Side-chain replacements in a minibinder against a Lacimicrobium CBS domain protein

The target was a CBS domain-containing protein from Lacimicrobium. Its binding site was largely helical, with hydrophobic patches, several histidines and some charged residues.

Target sequence: MLVKDMKLHLAVHYVNGSDNTQTARALMRRHRIGALLVVDSEKSPTGIITSHDLLEVDDFVCTPVSLHASSPLITVTPDDSIRRVSELMMKQHCHHLVVVSGSEVTGMLSSLDIVNFYLQAYSTE

Starting binder, 79 residues: QPDDDEFAIRLFLRMLDHAFDYLERIRNAGLIFSGEDERYYRLLLAVAKAFRKAKKKGKSPREAFREARRIFRAFARRQ

Backbone model:
Amino acid sequence: MLVKDMKLHLAVHYVNGSDNTQTARALMRRHRIGALLVVDSEKSPTGIITSHDLLEVDDFVCTPVSLHASSPLITVTPDDSIRRVSELMMKQHCHHLVVVSGSEVTGMLSSLDIVNFYLQAYSTE
Amino acid sequence: QPDDDEFAIRLFLRMLDHAFDYLERIRNAGLIFSGEDERYYRLLLAVAKAFRKAKKKGKSPREAFREARRIFRAFARRQ
């Protein structure tokens, strides 16, 4: 089973590393998501900021996203196996990876997406 | 590859543990941001608890996965 076999929406929401964590929190609430892609001023992907990263924030207005974002970006491709992706998440102690095709970000994958995919794939009786 | 389902199920169940620890921490910190996230969290919590309970009782990975799947399917039908 490959990443591309997952039927979940892989919509990616973005935040600038220079934005404050209050902006990141607001985007997570607005879009009902637990992670954002962090980009630089040229819109190049630089990292991921998650709801878990916000646990460390004392002052959301004054703290930039770049201070708490995970870098460097950990990527996978649509042709990677779900096994390989799962092992990578556990080895790197991360819960989100970015899906890239060529040089383009095409989605974001969470450990919860993998769990959901396995449960759906084996739900037929 | 022989036993691929068995290895896949074992890896999935380790992945479930990994994902649940993450979700539990953000929930306890009050960082779950919508009612739909809370409902999905409760689903995954129930699935993970069922699996962990079955594992502690010495159930096979397939038996533990079957129980987890039953809970997930029941939730999906209420959608």
């Amino acid at each position: 089973m490959l990443v591309k076999d997952m039927k979940l929406h892989l919509a990616v929401h973005y935040v600038n590393g220079s934005d404050n964590t209050q902006t990141a929190r607001a985007l997570m609430r607005r879009h009902r998501i637990g992670a954002l892609l962090v980009v630089d001023s040229e819109k190049s992907p630089t990292g991921i900021i998650t709801s878990h990263d916000l646990l460390e924030v004392d002052d959301f207005v004054c703290t930039p996203v770049s201070l708490h974002a995970s870098s460097p970006l950990i990527t996978v491709t649509p042709d990677d196996s779900i096994r390989r992706v799962s092992e990578l998440m556990m080895k790197q102690h991360c819960h989100h990876l970015v899906v890239v095709s060529g040089s383009e970000v095409t989605g974001m994958l969470s450990s919860l997406d993998i769990v959901n995919f396995y449960l759906q794939a084996y739900s037929t009786e | 590859q022989p036993d691929d389902d068995e290895f896949a199920i074992r890896l999935f169940l380790r992945m479930l543990d990994h994902a649940f620890d993450y979700l539990e921490r953000i929930r306890n910190a009050g960082l779950i941001f919508s009612g739909e996230d809370e409902r999905y969290y409760r689903l995954l919590l129930a699935v993970a608890k069922a699996f962990r309970k079955a594992k502690k009782k010495g159930k096979s990975p397939r038996e533990a996965f079957r129980e987890a799947r039953r809970i997930f399917r029941a939730f999906a039908r209420r959608q």

All structures and binding effects were computed rather than measured, and may be mistaken. Each variant was made from the parent, meaning the best design so far, and compared with it.

1. In binder helix 1, Asp5 to Glu was paired with Phe12 to Tyr. Asp5 had no stable contact, while Phe12 lay against target Val115, Tyr118 and Leu119. The predicted verdict was reduced binding. No reliable complex emerged; the added hydroxyl may have suited that hydrophobic patch poorly.

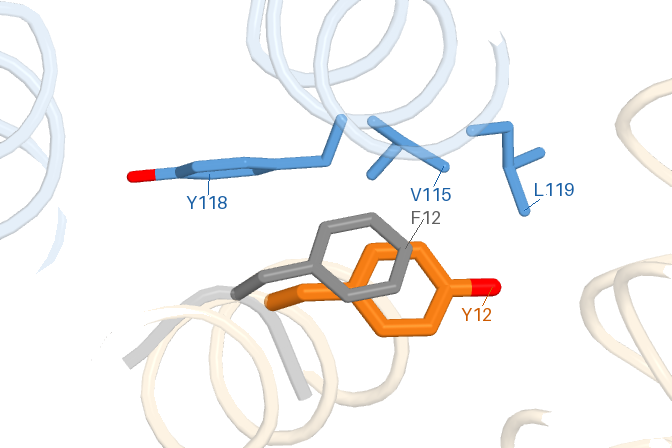
Phe12 to Tyr beside target Val115, Tyr118 and Leu119, with the old side chain gray, the new orange and target residues blue. In every panel, a dashed line is a polar contact in that particular model; the description keeps to bonds found in a majority of the models.

2. Leu11 to Ser and Tyr22 to Ser shortened helix 1 residues that touched target Arg83 and Ser86, and His52, His95 and His96, respectively. They rendered the binder about equally potent in prediction, and the parent stayed. Ser22 hydrogen-bonded to target His52, perhaps offsetting lost packing.

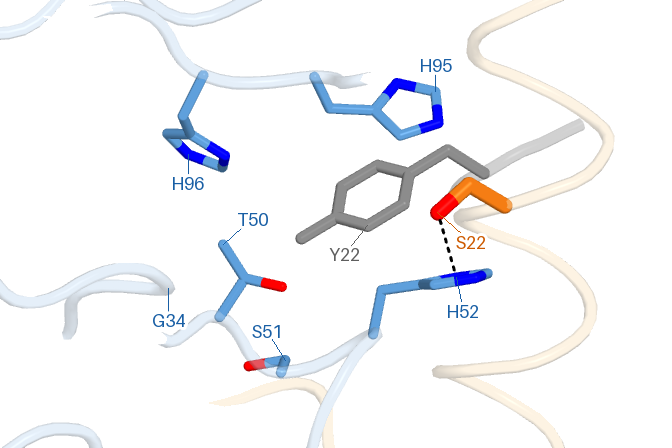
Tyr22 to Ser near target His52, His95 and His96.

3. Asp5 to Leu accompanied Arg69 to Lys in helix 3, where Arg69 had touched target Ser123 and hydrogen-bonded to the Tyr122 backbone. The change helped predicted binding and was kept. Lys69 preserved that bond and Leu5 reached Tyr122, possibly adding useful hydrophobic contact.

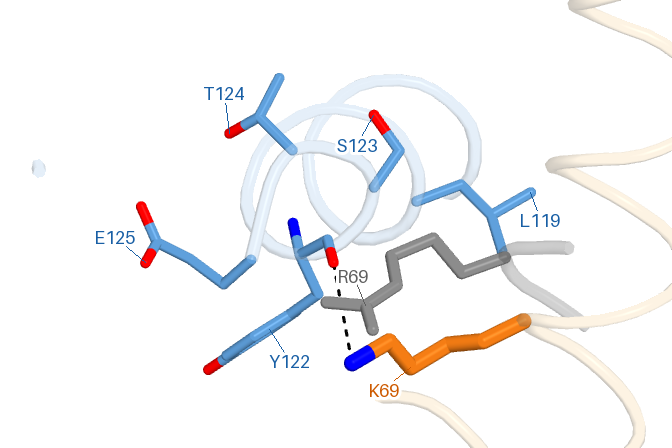
Arg69 to Lys near target Tyr122 and Ser123.

4. Leu11 to His and Phe12 to Leu altered residues resting on target Arg83 and Ser86, and Tyr118 and Leu119, respectively. Introducing them brought a decline in computed binding. His11 hydrogen-bonded to target Ser86, but Leu12 lost Tyr118, suggesting that this patch preferred a larger side chain.

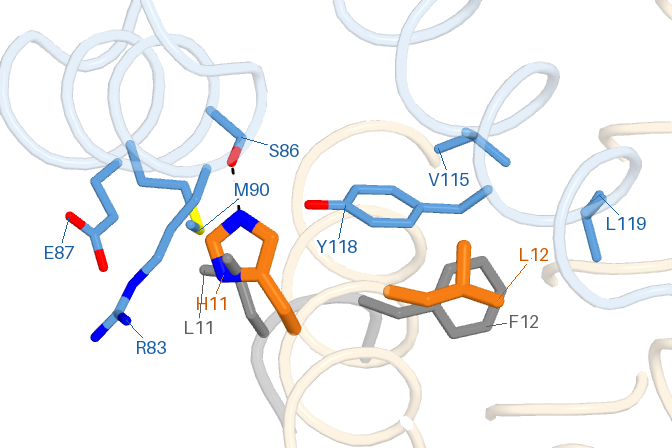
Leu11 to His and Phe12 to Leu near target Ser86, Tyr118 and Leu119.

5. Phe33 to Ile in the loop, Leu44 to Ala in helix 2 and Phe65 to Tyr in helix 3 came together. On the target, Phe33 had touched Met28 and Arg29, Leu44 Leu112 and Val115, and Phe65 Tyr122. The computed verdict was weaker binding. Without a dependable pose, lost hydrophobic bulk was only a possible cause.

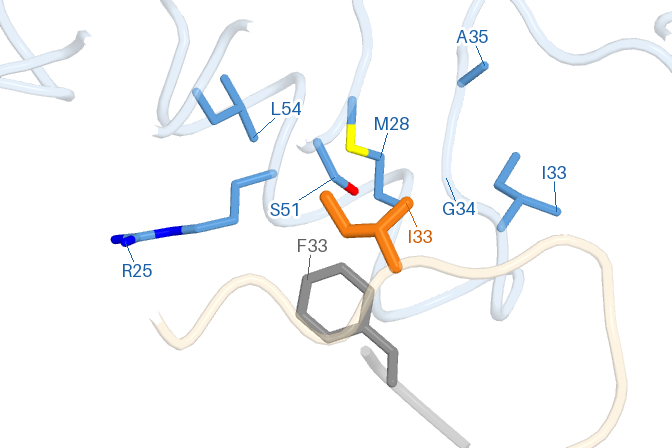
Phe33 to Ile, laid onto the parent's pose, near target Arg25 and Met28.

6. Phe12 to Trp enlarged the ring against target Tyr118 and Leu119, and Ala29 to Asp changed a residue that grazed target Leu55. The pair rendered the binder more potent in the model and was retained. Trp12 also covered target Val115, and Asp29 settled against Leu55. The broader indole plausibly filled its patch better, though its contribution was not isolated.

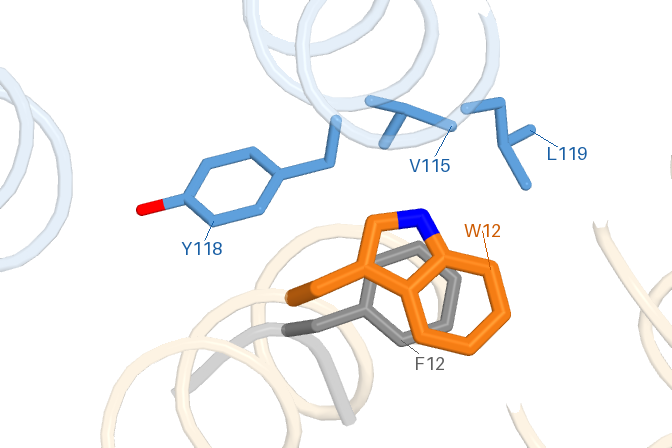
Phe12 to Trp near target Val115, Tyr118 and Leu119.

7. His18 to Ser, Ser34 to Tyr, Phe65 to Gln and Lys69 to Leu were combined. His18 had hydrogen-bonded to target Cys94 and His95, and Ser34 to target Arg32; the other two touched target Tyr118 and Leu119. The change hurt predicted binding severely. No credible pose remained to show which loss mattered.

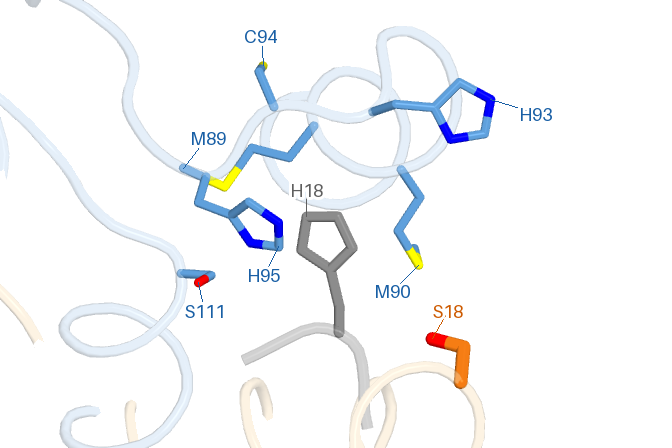
His18 to Ser, laid onto the parent's pose, near target Cys94 and His95.

8. Tyr40 to His, Val47 to Thr, Ala68 to Ser and Lys69 to Tyr altered helices 2 and 3. Tyr40 had contacted target Leu112 and Asn116, and the others bordered target Leu119. A steep decline in predicted binding followed. The binder could not be placed reliably; added polarity around Leu119 may have contributed.

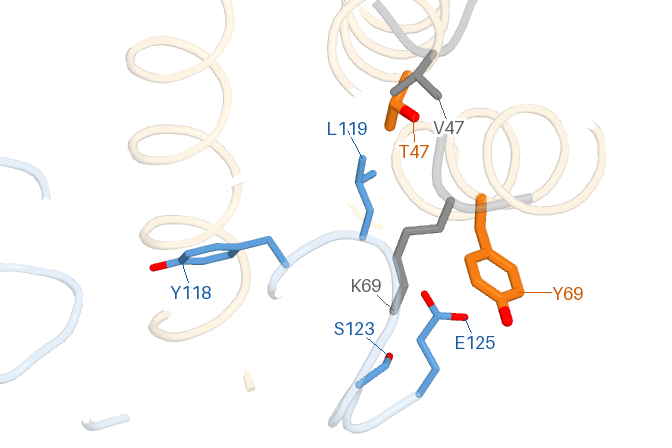
Lys69 to Tyr and Val47 to Thr, laid onto the parent's pose, near target Leu119.

9. Leu16 to Phe, Tyr22 to Leu, Ile32 to Leu and Lys69 to Glu changed residues whose target partners included Val115, His95, Met28 and Leu119, respectively. The predicted verdict was greatly reduced binding, with no trustworthy complex. Leucine could not reproduce the Tyr22 hydrogen bonds to target Gly34 and Ser51, but the cause remained unresolved.

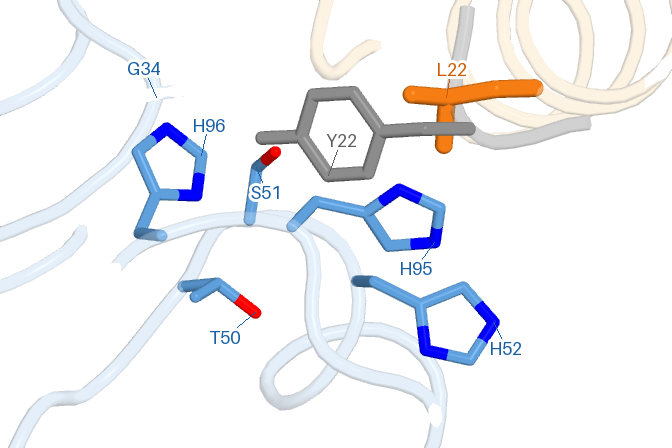
Tyr22 to Leu, laid onto the parent's pose, near target Gly34, Ser51 and His95.

10. Binder Arg25 to Lys was paired with Ala68 to Arg. Arg25 had hydrogen-bonded to target His52, and Ala68 grazed target Leu119. The pair left the binder less potent in prediction. Arg68 bonded to the target backbone at Tyr122 and Glu125, but the His52 bond disappeared, as did one each from binder His18 and Tyr22, perhaps together outweighing the gain.

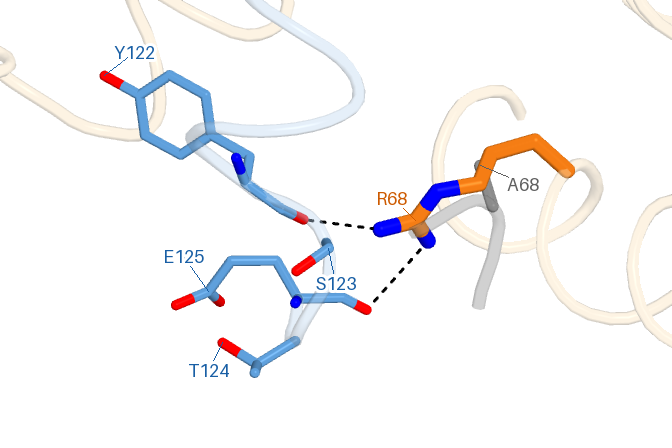
Ala68 to Arg near target Tyr122 and Glu125.

11. Ala8 to Asp, Tyr22 to Glu and Ile26 to Leu changed helix 1 residues facing target Tyr118, the histidine cluster and Ser51, respectively. The set helped modelled binding and was carried forward. Asp8 formed a salt bridge with target Arg83 and a hydrogen bond to Tyr122, Glu22 bonded to target His95, and Leu26 reached target Leu55. Charge pairing probably contributed.

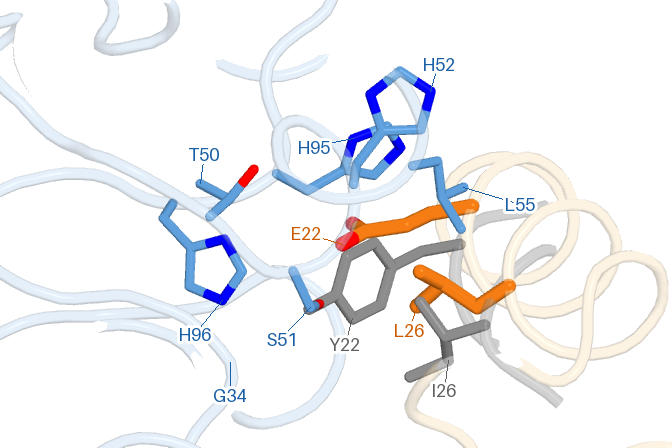
Tyr22 to Glu and Ile26 to Leu near target Ser51, Leu55 and His95.

12. Asp4 to Glu, Phe7 to Tyr, Tyr40 to Ser and Phe72 to Trp came together. The first two had contacted target Arg83, Tyr40 target Leu112 and Asn116, and Phe72 target Leu119 and Gln120. Introducing them improved predicted binding, giving a new parent. Glu4 formed a salt bridge with Arg83 and Tyr7 hydrogen-bonded to target Glu87. Trp72 took over the hydrogen bond to Asn116, possibly making Tyr40 dispensable.

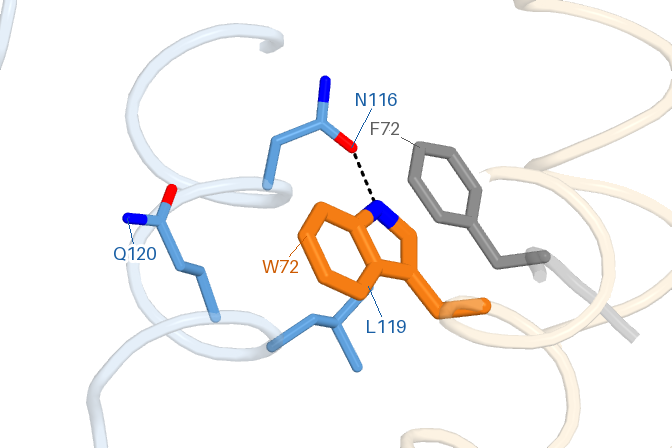
Phe72 to Trp near target Asn116, Leu119 and Gln120.

13. Met15 to Val alone changed a helix 1 residue lying among target Ser86, Met89, Met90, Ser111 and Ile114. The computed verdict was improved binding, and valine was kept. It exchanged Met89 for target Val115, while binder His18 gained packing against Met89 and Cys94. The compact side chain may have let the helix seat more closely.

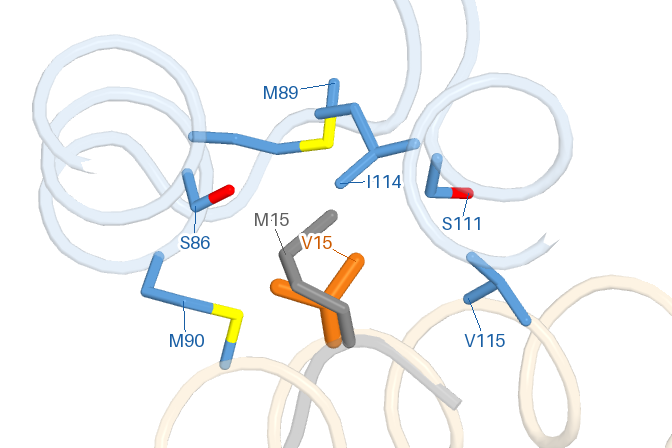
Met15 to Val near target Met89, Met90, Ile114 and Val115.

14. Leu23 to Tyr altered a helix 1 position without a persistent target contact. It made the binder neither clearly more nor less potent in prediction and was not retained. Tyr23 reached target Leu112, a contact that apparently added little.

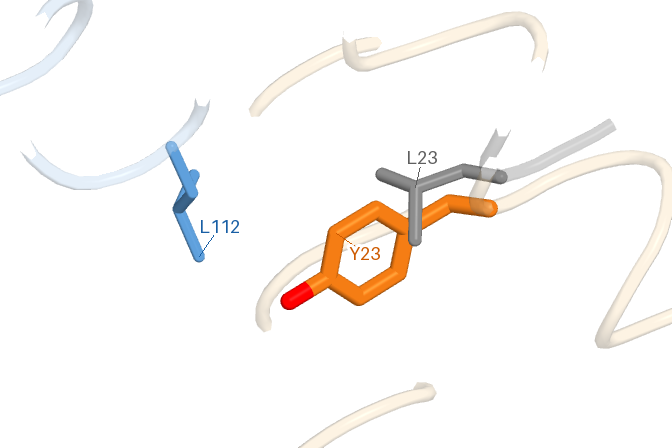
Leu23 to Tyr near target Leu112.

15. His18 to Ser, Asp29 to Gly and Trp72 to Tyr changed residues whose target partners included Cys94 and His95, Leu55, and Asn116, respectively. The change was roughly neutral for predicted binding, and the parent stayed. Ser18 hydrogen-bonded to target His95 and Tyr72 to target Gln120, perhaps compensating for lost contacts.

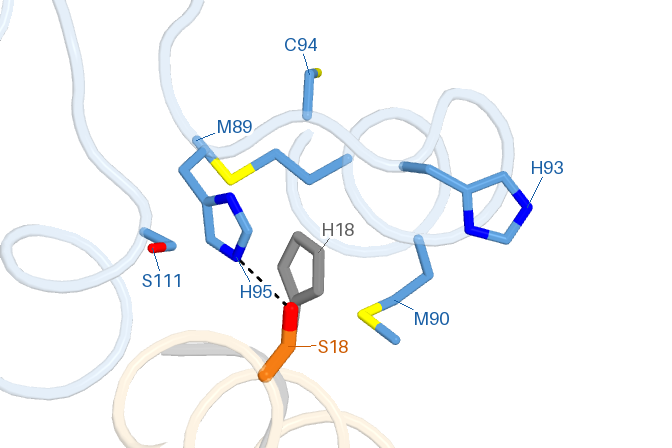
His18 to Ser near target Met90 and His95.

16. Asp8 to Trp alone replaced the carboxylate that engaged target Arg83 and Tyr122. The result was a large decline in computed binding. No reliable pose was found, probably because the bulky, neutral indole could neither pair with the arginine's charge nor fit the space.

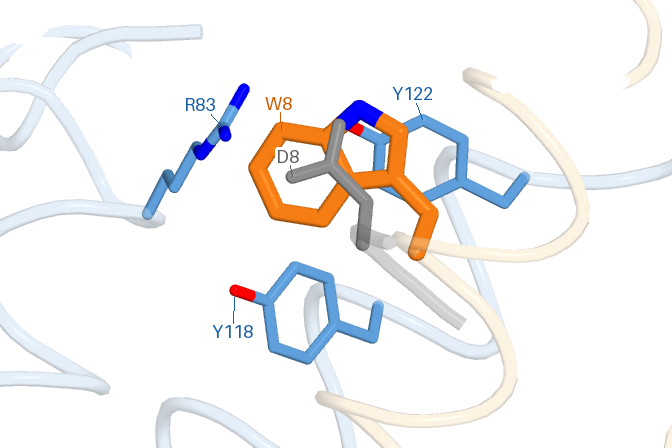
Asp8 to Trp near target Arg83, Tyr118 and Tyr122.

17. Trp12 to Phe accompanied His18 to Ala. Both old residues had packed broadly and hydrogen-bonded to the target backbone, at Val115 and Cys94 respectively. The predicted verdict was sharply reduced binding. Phe12 kept its packing partners without the bond, and Ala18 only grazed target Met90 and His95. Both losses may have mattered, since alanine, unlike serine, offered no substitute side-chain bond.

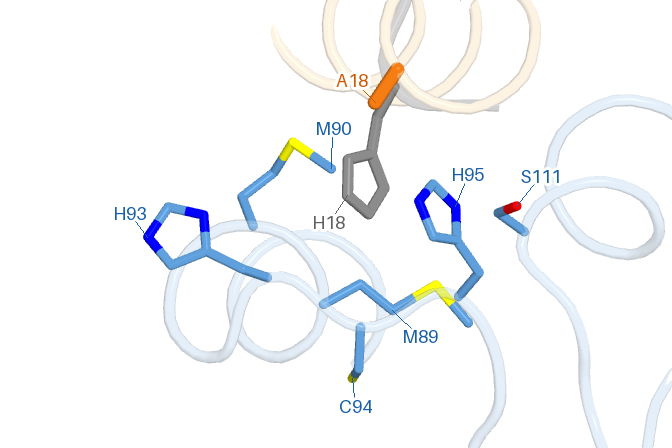
His18 to Ala near target Met90, Cys94 and His95.

The best design was variant 13, which also carried the replacements from variants 3, 6, 11 and 12. It was predicted to bind far better than the start, with a confidently modelled interface.

Final sequence: QPDELEYDIRLWLRVLDHAFDELERLRNDGLIFSGEDERSYRLLLAVAKAFRKAKKKGKSPREAFREAKRIWRAFARRQ

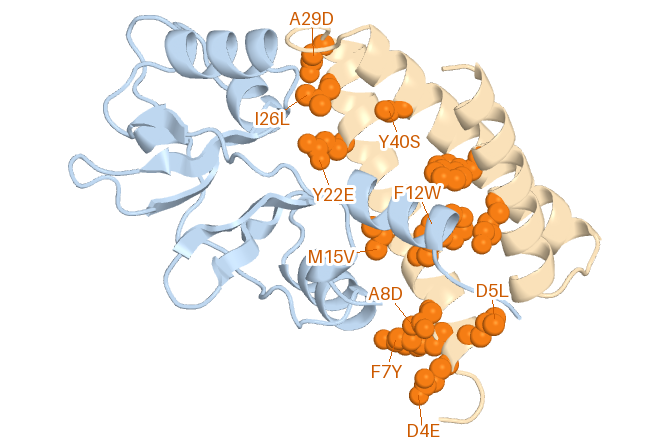
The final complex, with the target pale blue, the binder pale orange and side chains differing from the start as orange spheres.

The predictions favored an interface carried by binder helix 1: acidic residues at 4 and 8 facing target Arg83, tryptophan at 12 over target Val115, Tyr118 and Leu119, compact valine at 15, and hydrogen-bonding side chains at 18 and 22 near target His95. Support came from binder Tyr7 beside target Glu87, hydrophobic residues at 26, 44 and 47, and a hydrogen-bonding aromatic at 72. Single replacements gave the clearest evidence, for Val15 over methionine and Asp8 over tryptophan. Less certainly, because they came in combinations, the predictions disfavored leucine or tyrosine at 12, alanine at 18, and smaller or more polar residues at 44 and 47.